# A minibinder for a viral tail assembly chaperone

The surface this binder covers is mostly helical, with a few loop residues, and it mixes hydrophobic, polar and charged side chains. It belongs to a tail assembly chaperone from a prokaryotic dsDNA virus, and the sequence used may be just one domain of that protein.

Target sequence: MKKAKLKVRPDKASGQTFKAFEVEVRELNLQERAELNDKIMDKEVKQNFSFWLSIIKDCTDYSDEELNEYSLEELVQMSSVIIENANKKKLKK

Starting binder: MKLSKKERRKIIKALIKKYERQLKLFYELEEQRQNGEELSKEKLIALAKDFPEFKEVAKNPGGPNYRKARELVFAFKIRVVVLLSFAQDMLD

Every structure here, like every gain, loss or lack of effect, is estimated by computation rather than measured. Each round alters the parent sequence, meaning the best binder so far, and is compared with it. The starting binder cannot be placed reliably on the target.

## The binder's first and fourth helices

Round 1 makes the change I78V in helix 4, and the variant comes out behind in the prediction. Valine is one carbon smaller than isoleucine, but neither version has a dependable pose, so contacts cannot explain the difference. I78 stays.

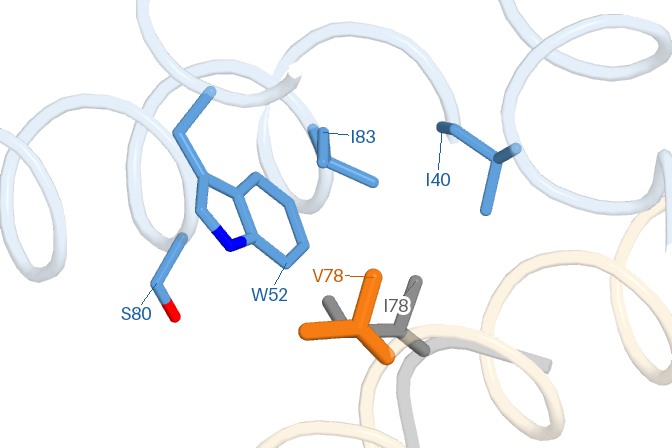
I78V near target I40, W52, S80 and I83, with the old side chain gray, the new one orange and target residues blue. Each close-up shows one of several predicted models, with close polar atoms joined by dashes; only those that persist from model to model count as bonds in the text.

Round 2 tries Q34F in helix 1, and the modelled interface improves. The binder now takes a defined position, with F34 against the target loop of R9, P10 and D11. An aromatic ring plausibly suits the proline and the flat end of the arginine better than flexible glutamine does. F34 enters the parent sequence.

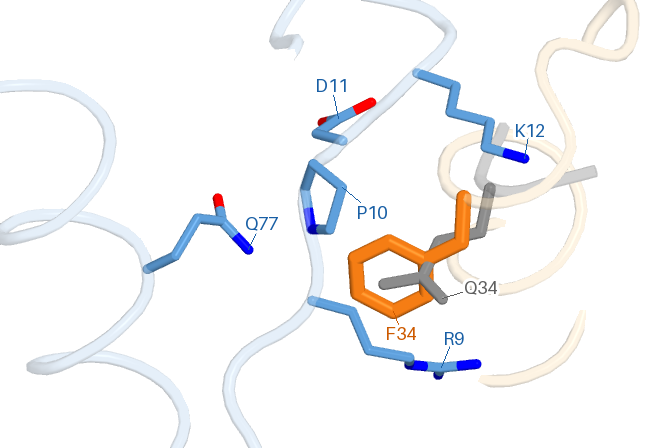
Q34F beside target R9, P10 and D11.

With V82Y in helix 4, round 3 underperforms in silico. Binder V82 nestles against target N37, I40 and M41, whereas the tyrosine variant has no trustworthy placement. The site may be too tight for a large ring, and valine is retained.

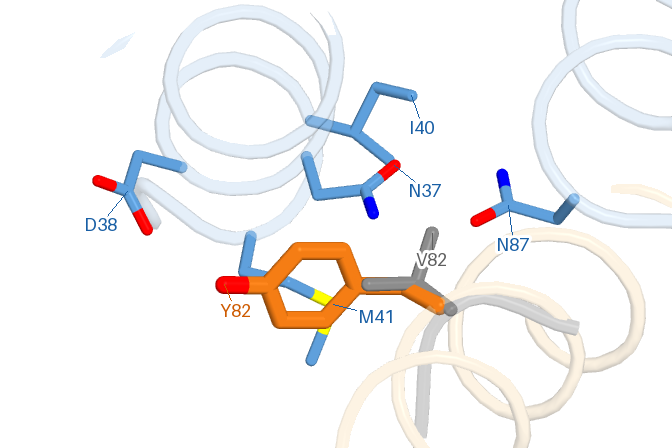
V82Y laid onto the parent's pose, near target N37, I40 and M41.

Round 4 changes both helices with F34Y+F74I and comes out ahead in the prediction. Y34 keeps only target R9 from the loop contacts of F34. In helix 4, I74 still meets target W52 but trades S80 for V76. Binder I78 gains packing against target I40, F51 and W52, while binder R70 stops packing against target S14. A smaller residue at 74 may let the helix settle into this hydrophobic patch, although neither change is tested alone. Both carry forward.

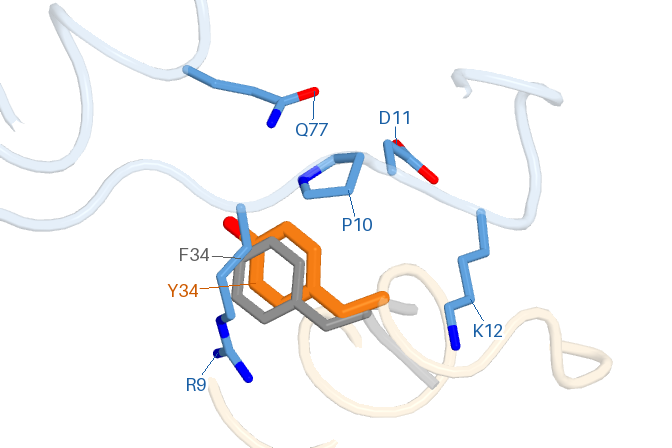
F34Y with target R9, P10 and D11.

## Around target M41 and K12

Round 5 introduces R79K in helix 4, and the modelled interface deteriorates sharply. Binder R79 rests on target M41, and with lysine the binder can no longer be positioned with confidence. The charge is unchanged, and the old contact does not explain so large an effect. The parent keeps arginine.

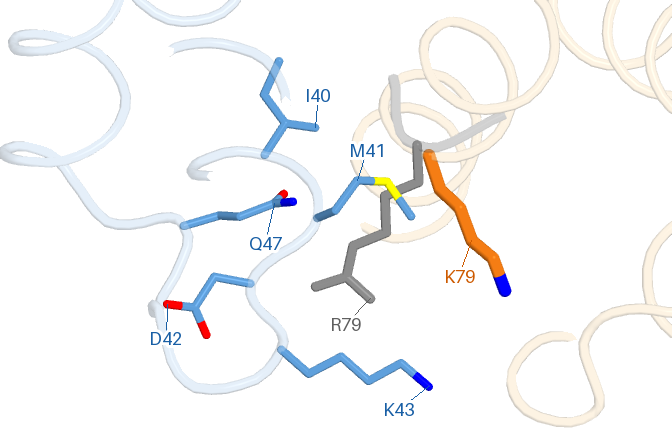
R79K superimposed on the parent's pose, near target I40, M41 and Q47.

N35R, the helix 1 change of round 6, falls far behind in the prediction. Binder N35 only grazes target K12, and the arginine variant has no settled pose. Repulsion between the two positive side chains is one possible cause. N35 remains.

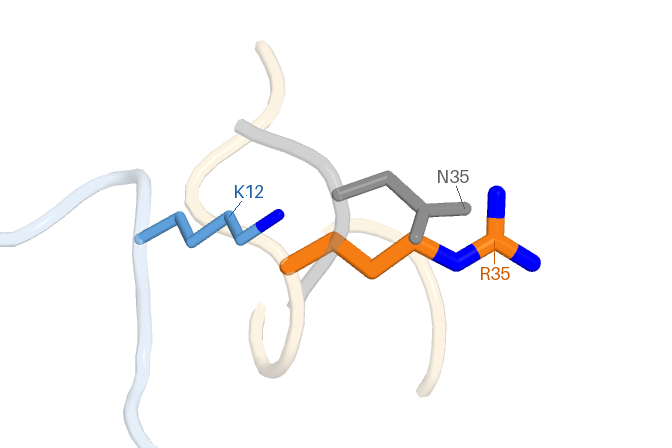
N35R laid onto the parent's pose beside target K12.

## Along the face of helix 4

Round 7 combines A75G+K77R+V82I and underperforms badly in silico. In the parent, A75 brushes target Q47, K77 hydrogen-bonds to target S80 and forms a salt bridge with E84, and V82 fits against target N37, I40 and M41. The variant lacks a reliable pose. Glycine may loosen the helix, or the larger side chains may fit poorly, but these effects cannot be separated. None of the changes is kept.

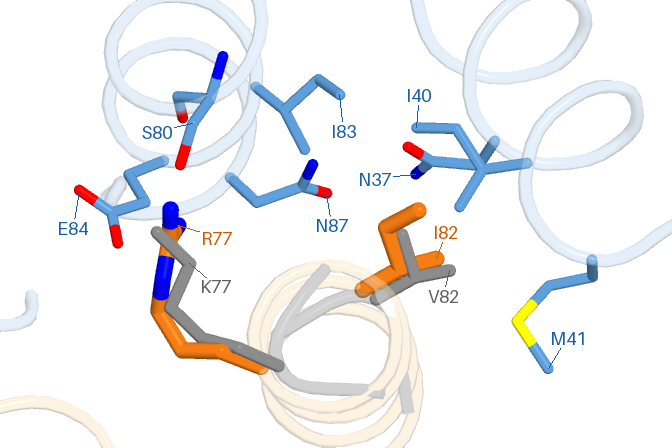
V82I and K77R on the parent's pose, with target N37, I40, M41, S80 and E84.

In round 8, D89Y near the end of helix 4 makes the modelled interface deteriorate greatly. Binder D89 forms a salt bridge with target R33, and the tyrosine variant finds no convincing position. Losing that charge pair is a likely reason, and the aspartate stays.

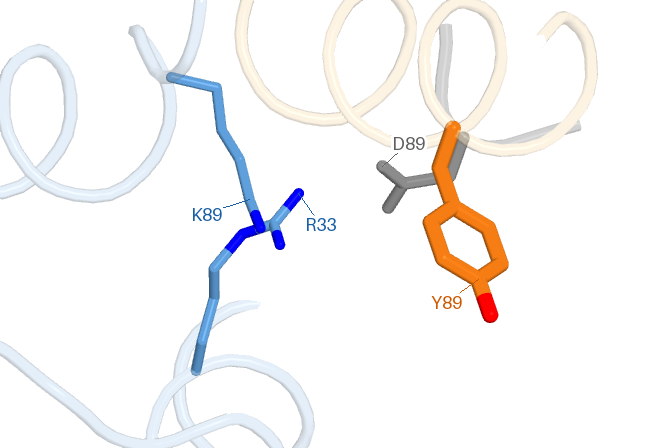
D89Y overlaid on the parent's pose, near target R33 and K89.

Round 9 tests R33K+K77Q+I78Y, which comes out far behind in the prediction. The binder's own R33, in helix 1, forms a salt bridge with target D11, and its backbone hydrogen-bonds to that of target K12 and A13. Glutamine at 77 cannot supply a charge for target E84, and tyrosine at 78 may crowd target I40, F51, W52 and I83, where isoleucine fits. Any of the changes could explain why the pose becomes uncertain, and all are dropped.

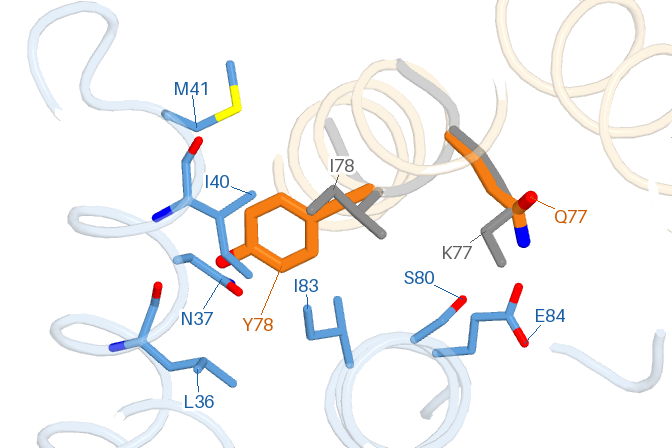
I78Y and K77Q on the parent's pose, with target I40, S80, I83 and E84.

## Polar contacts flanking the hydrophobic patch

Round 10 applies Y34F+R70S+R79K and outperforms the parent sequence in silico. Binder residue 34 lies against target R9 either way. In helix 4, R70 had a hydrogen bond to target S14 and a salt bridge with E73, whereas the short S70 hydrogen-bonds to target D11. K79 keeps the packing against target M41 and adds a hydrogen bond to the backbone of I40.

All three changes are adopted, with no way to assign individual credit. R79K alone was very costly in round 5, so its effect appears to depend on the surrounding sequence.

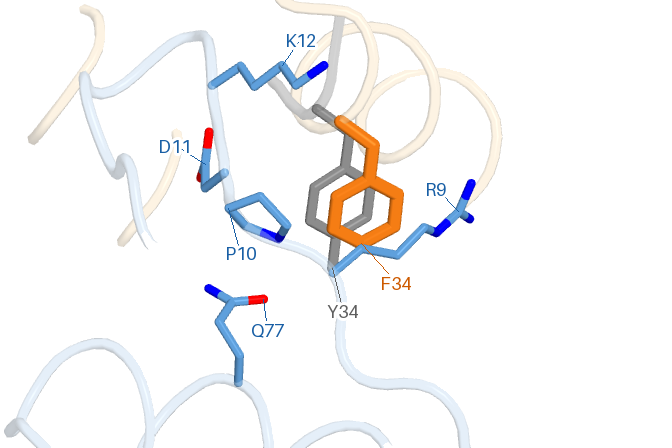
Y34F next to target R9, P10 and D11.

Round 11 places S85E in helix 4, and the modelled interface deteriorates steeply. Binder S85 hydrogen-bonds to target R33 and N87. Glutamate still touches N87 and forms a salt bridge with that arginine, but the serine's hydrogen bonds disappear, as does the bridge from binder D89. The new acid seems to compete for a partner already in use. Serine is kept.

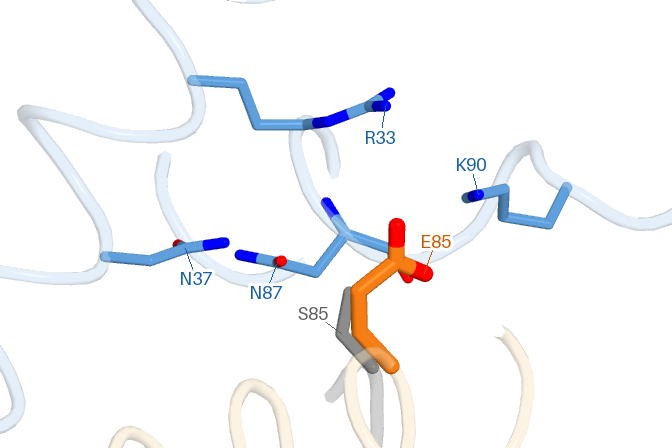
S85E among target R33, N37, N87 and K90.

## The target's R9 to S14 stretch and the far end of helix 4

G36L+R67M+S70G leaves round 12 far behind in the prediction. In a binder loop, L36 skims target K12 and A13 just as glycine did. In helix 4, M67 packs against target S14, which R67 hardly reached, while G70 loses serine's hydrogen bond to target D11. The binder shifts, separating its I74 from target V76 and its I78 from target I40 and F51. That lost packing probably matters, though the change responsible is unclear. The parent is unchanged.

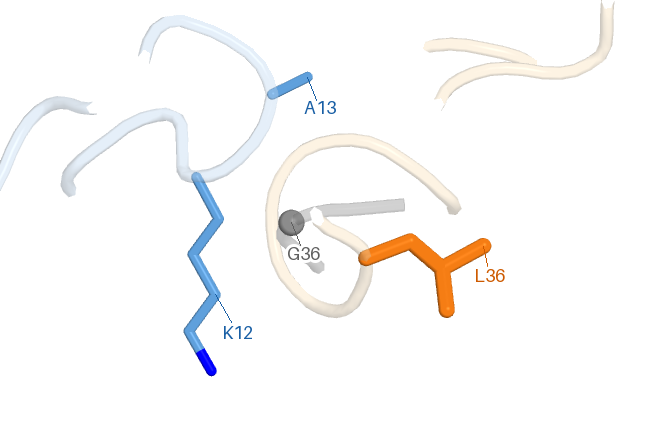
G36L beside target K12 and A13.

Round 13 makes V81M+V82H+Q88W in helix 4 and underperforms severely in silico. Binder V81 lies against target E84 and N87, V82 against target N37, I40 and M41, and Q88 only lightly meets target K89, K90 and L91. Every replacement is bulkier, so crowding could be why no dependable pose emerges. The set is discarded.

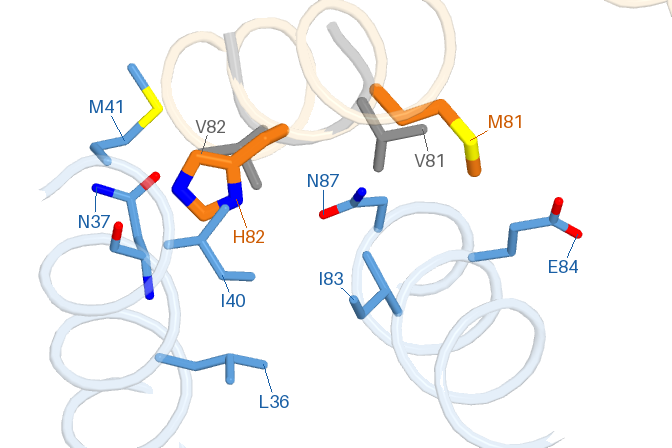
V82H and V81M with target N37, I40, M41, E84 and N87.

Round 14 changes helix 1 with R33L, and the modelled interface improves. Leucine gives up the salt bridge with target D11, yet preserves the packing against D11 and A13 and the backbone hydrogen bonds with K12 and A13. Binder N35 also gains a hydrogen bond to target R9. Fit and backbone pairing thus seem more important here than charge. L33 joins the parent sequence.

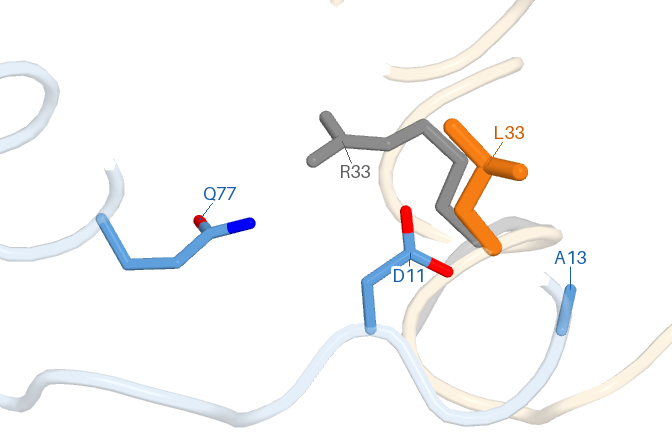
R33L with target D11, A13 and Q77.

Round 15, Q32N+V81I+F86K, comes out behind in the prediction by a wide margin. In helix 1, N32 loses glutamine's faint contact with target A13. In helix 4, I81 adds target L91 to valine's partners, but K86 abandons the packing that phenylalanine made against target N37 and M41. Binder L33 also loses target D11, and binder N35 its bond to target R9. Binder E30 moves away from the like charge of target E84, apparently too little compensation. Uncovering M41 is a plausible cost, but it is not isolated, and no change is retained.

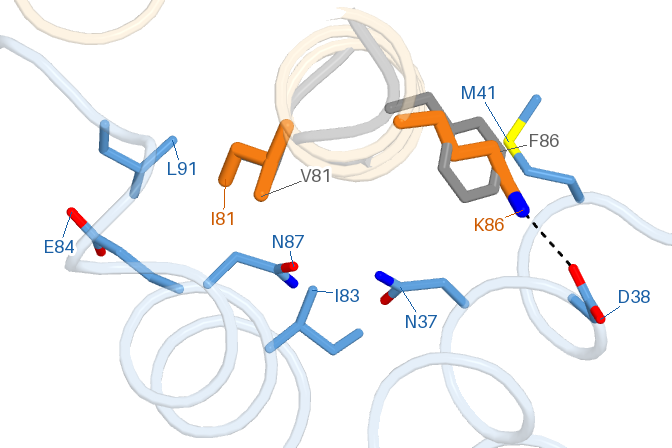
V81I and F86K near target N37, M41, E84, N87 and L91.

With L33Y in helix 1, round 16 underperforms heavily in silico. Tyrosine still lies against target D11 and A13 and adds a hydrogen bond to D11, but the backbone pairing with K12 and A13 is gone. Binder N35 loses its bond to target R9, and binder Y66 leaves target S14. Elsewhere, binder Y27 trades packing for a hydrogen bond with target E84, and binder Q88 gains contact with target K90. The ring may push the backbones out of alignment, costing more than the new contacts return. L33 stays.

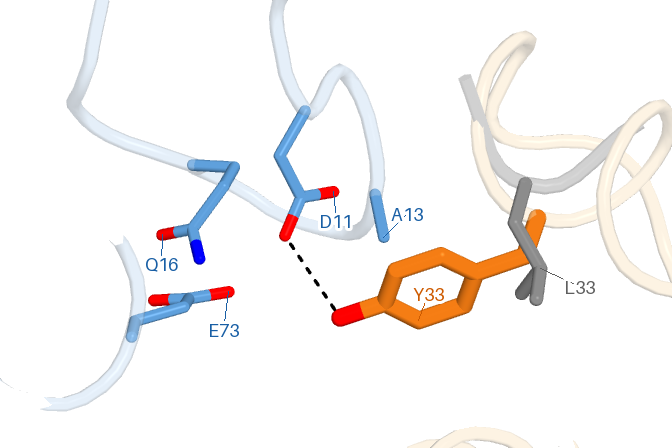
L33Y with target D11, A13, Q16 and E73.

## The whole interface

The best design is that of round 14. It carries R33L+Q34F+R70S+F74I+R79K and comes out far ahead of the starting binder in the prediction, with a confidently modelled interface.

Final binder: MKLSKKERRKIIKALIKKYERQLKLFYELEEQLFNGEELSKEKLIALAKDFPEFKEVAKNPGGPNYRKASELVIAFKIKVVVLLSFAQDMLD

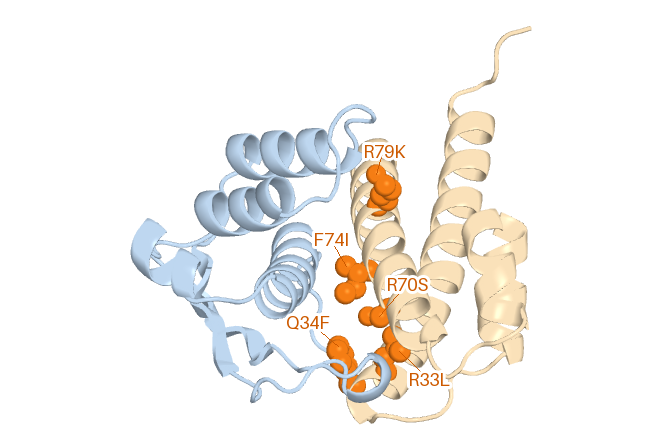
The final complex, with the target pale blue, the binder pale orange and side chains that differ from the start as orange spheres.

The predictions favor compact, branched hydrophobic residues along helix 4: I74 on target W52 and V76, I78 on target I40, F51, W52 and I83, and V82 on target N37, I40 and M41. Binder K79, L83 and F86 add cover around M41. Beside this core they favor matched polar partners, with positive K77 at target S80 and E84, small hydroxyls from S70 and S85 at target D11 and N87 respectively, and negative D89 at target R33 and K89. On helix 1, the preference is for an aromatic ring at 34 against target R9, asparagine at 35, and a residue at 33, such as leucine, that allows backbone pairing with target K12 and A13.

The same predictions argue against tyrosine at binder positions 33, 82 and 89, valine at 78, arginine at 35 and glutamate at 85. Glycine in helix 4 and lysine at 86 also look unfavorable, though they appear only alongside other changes.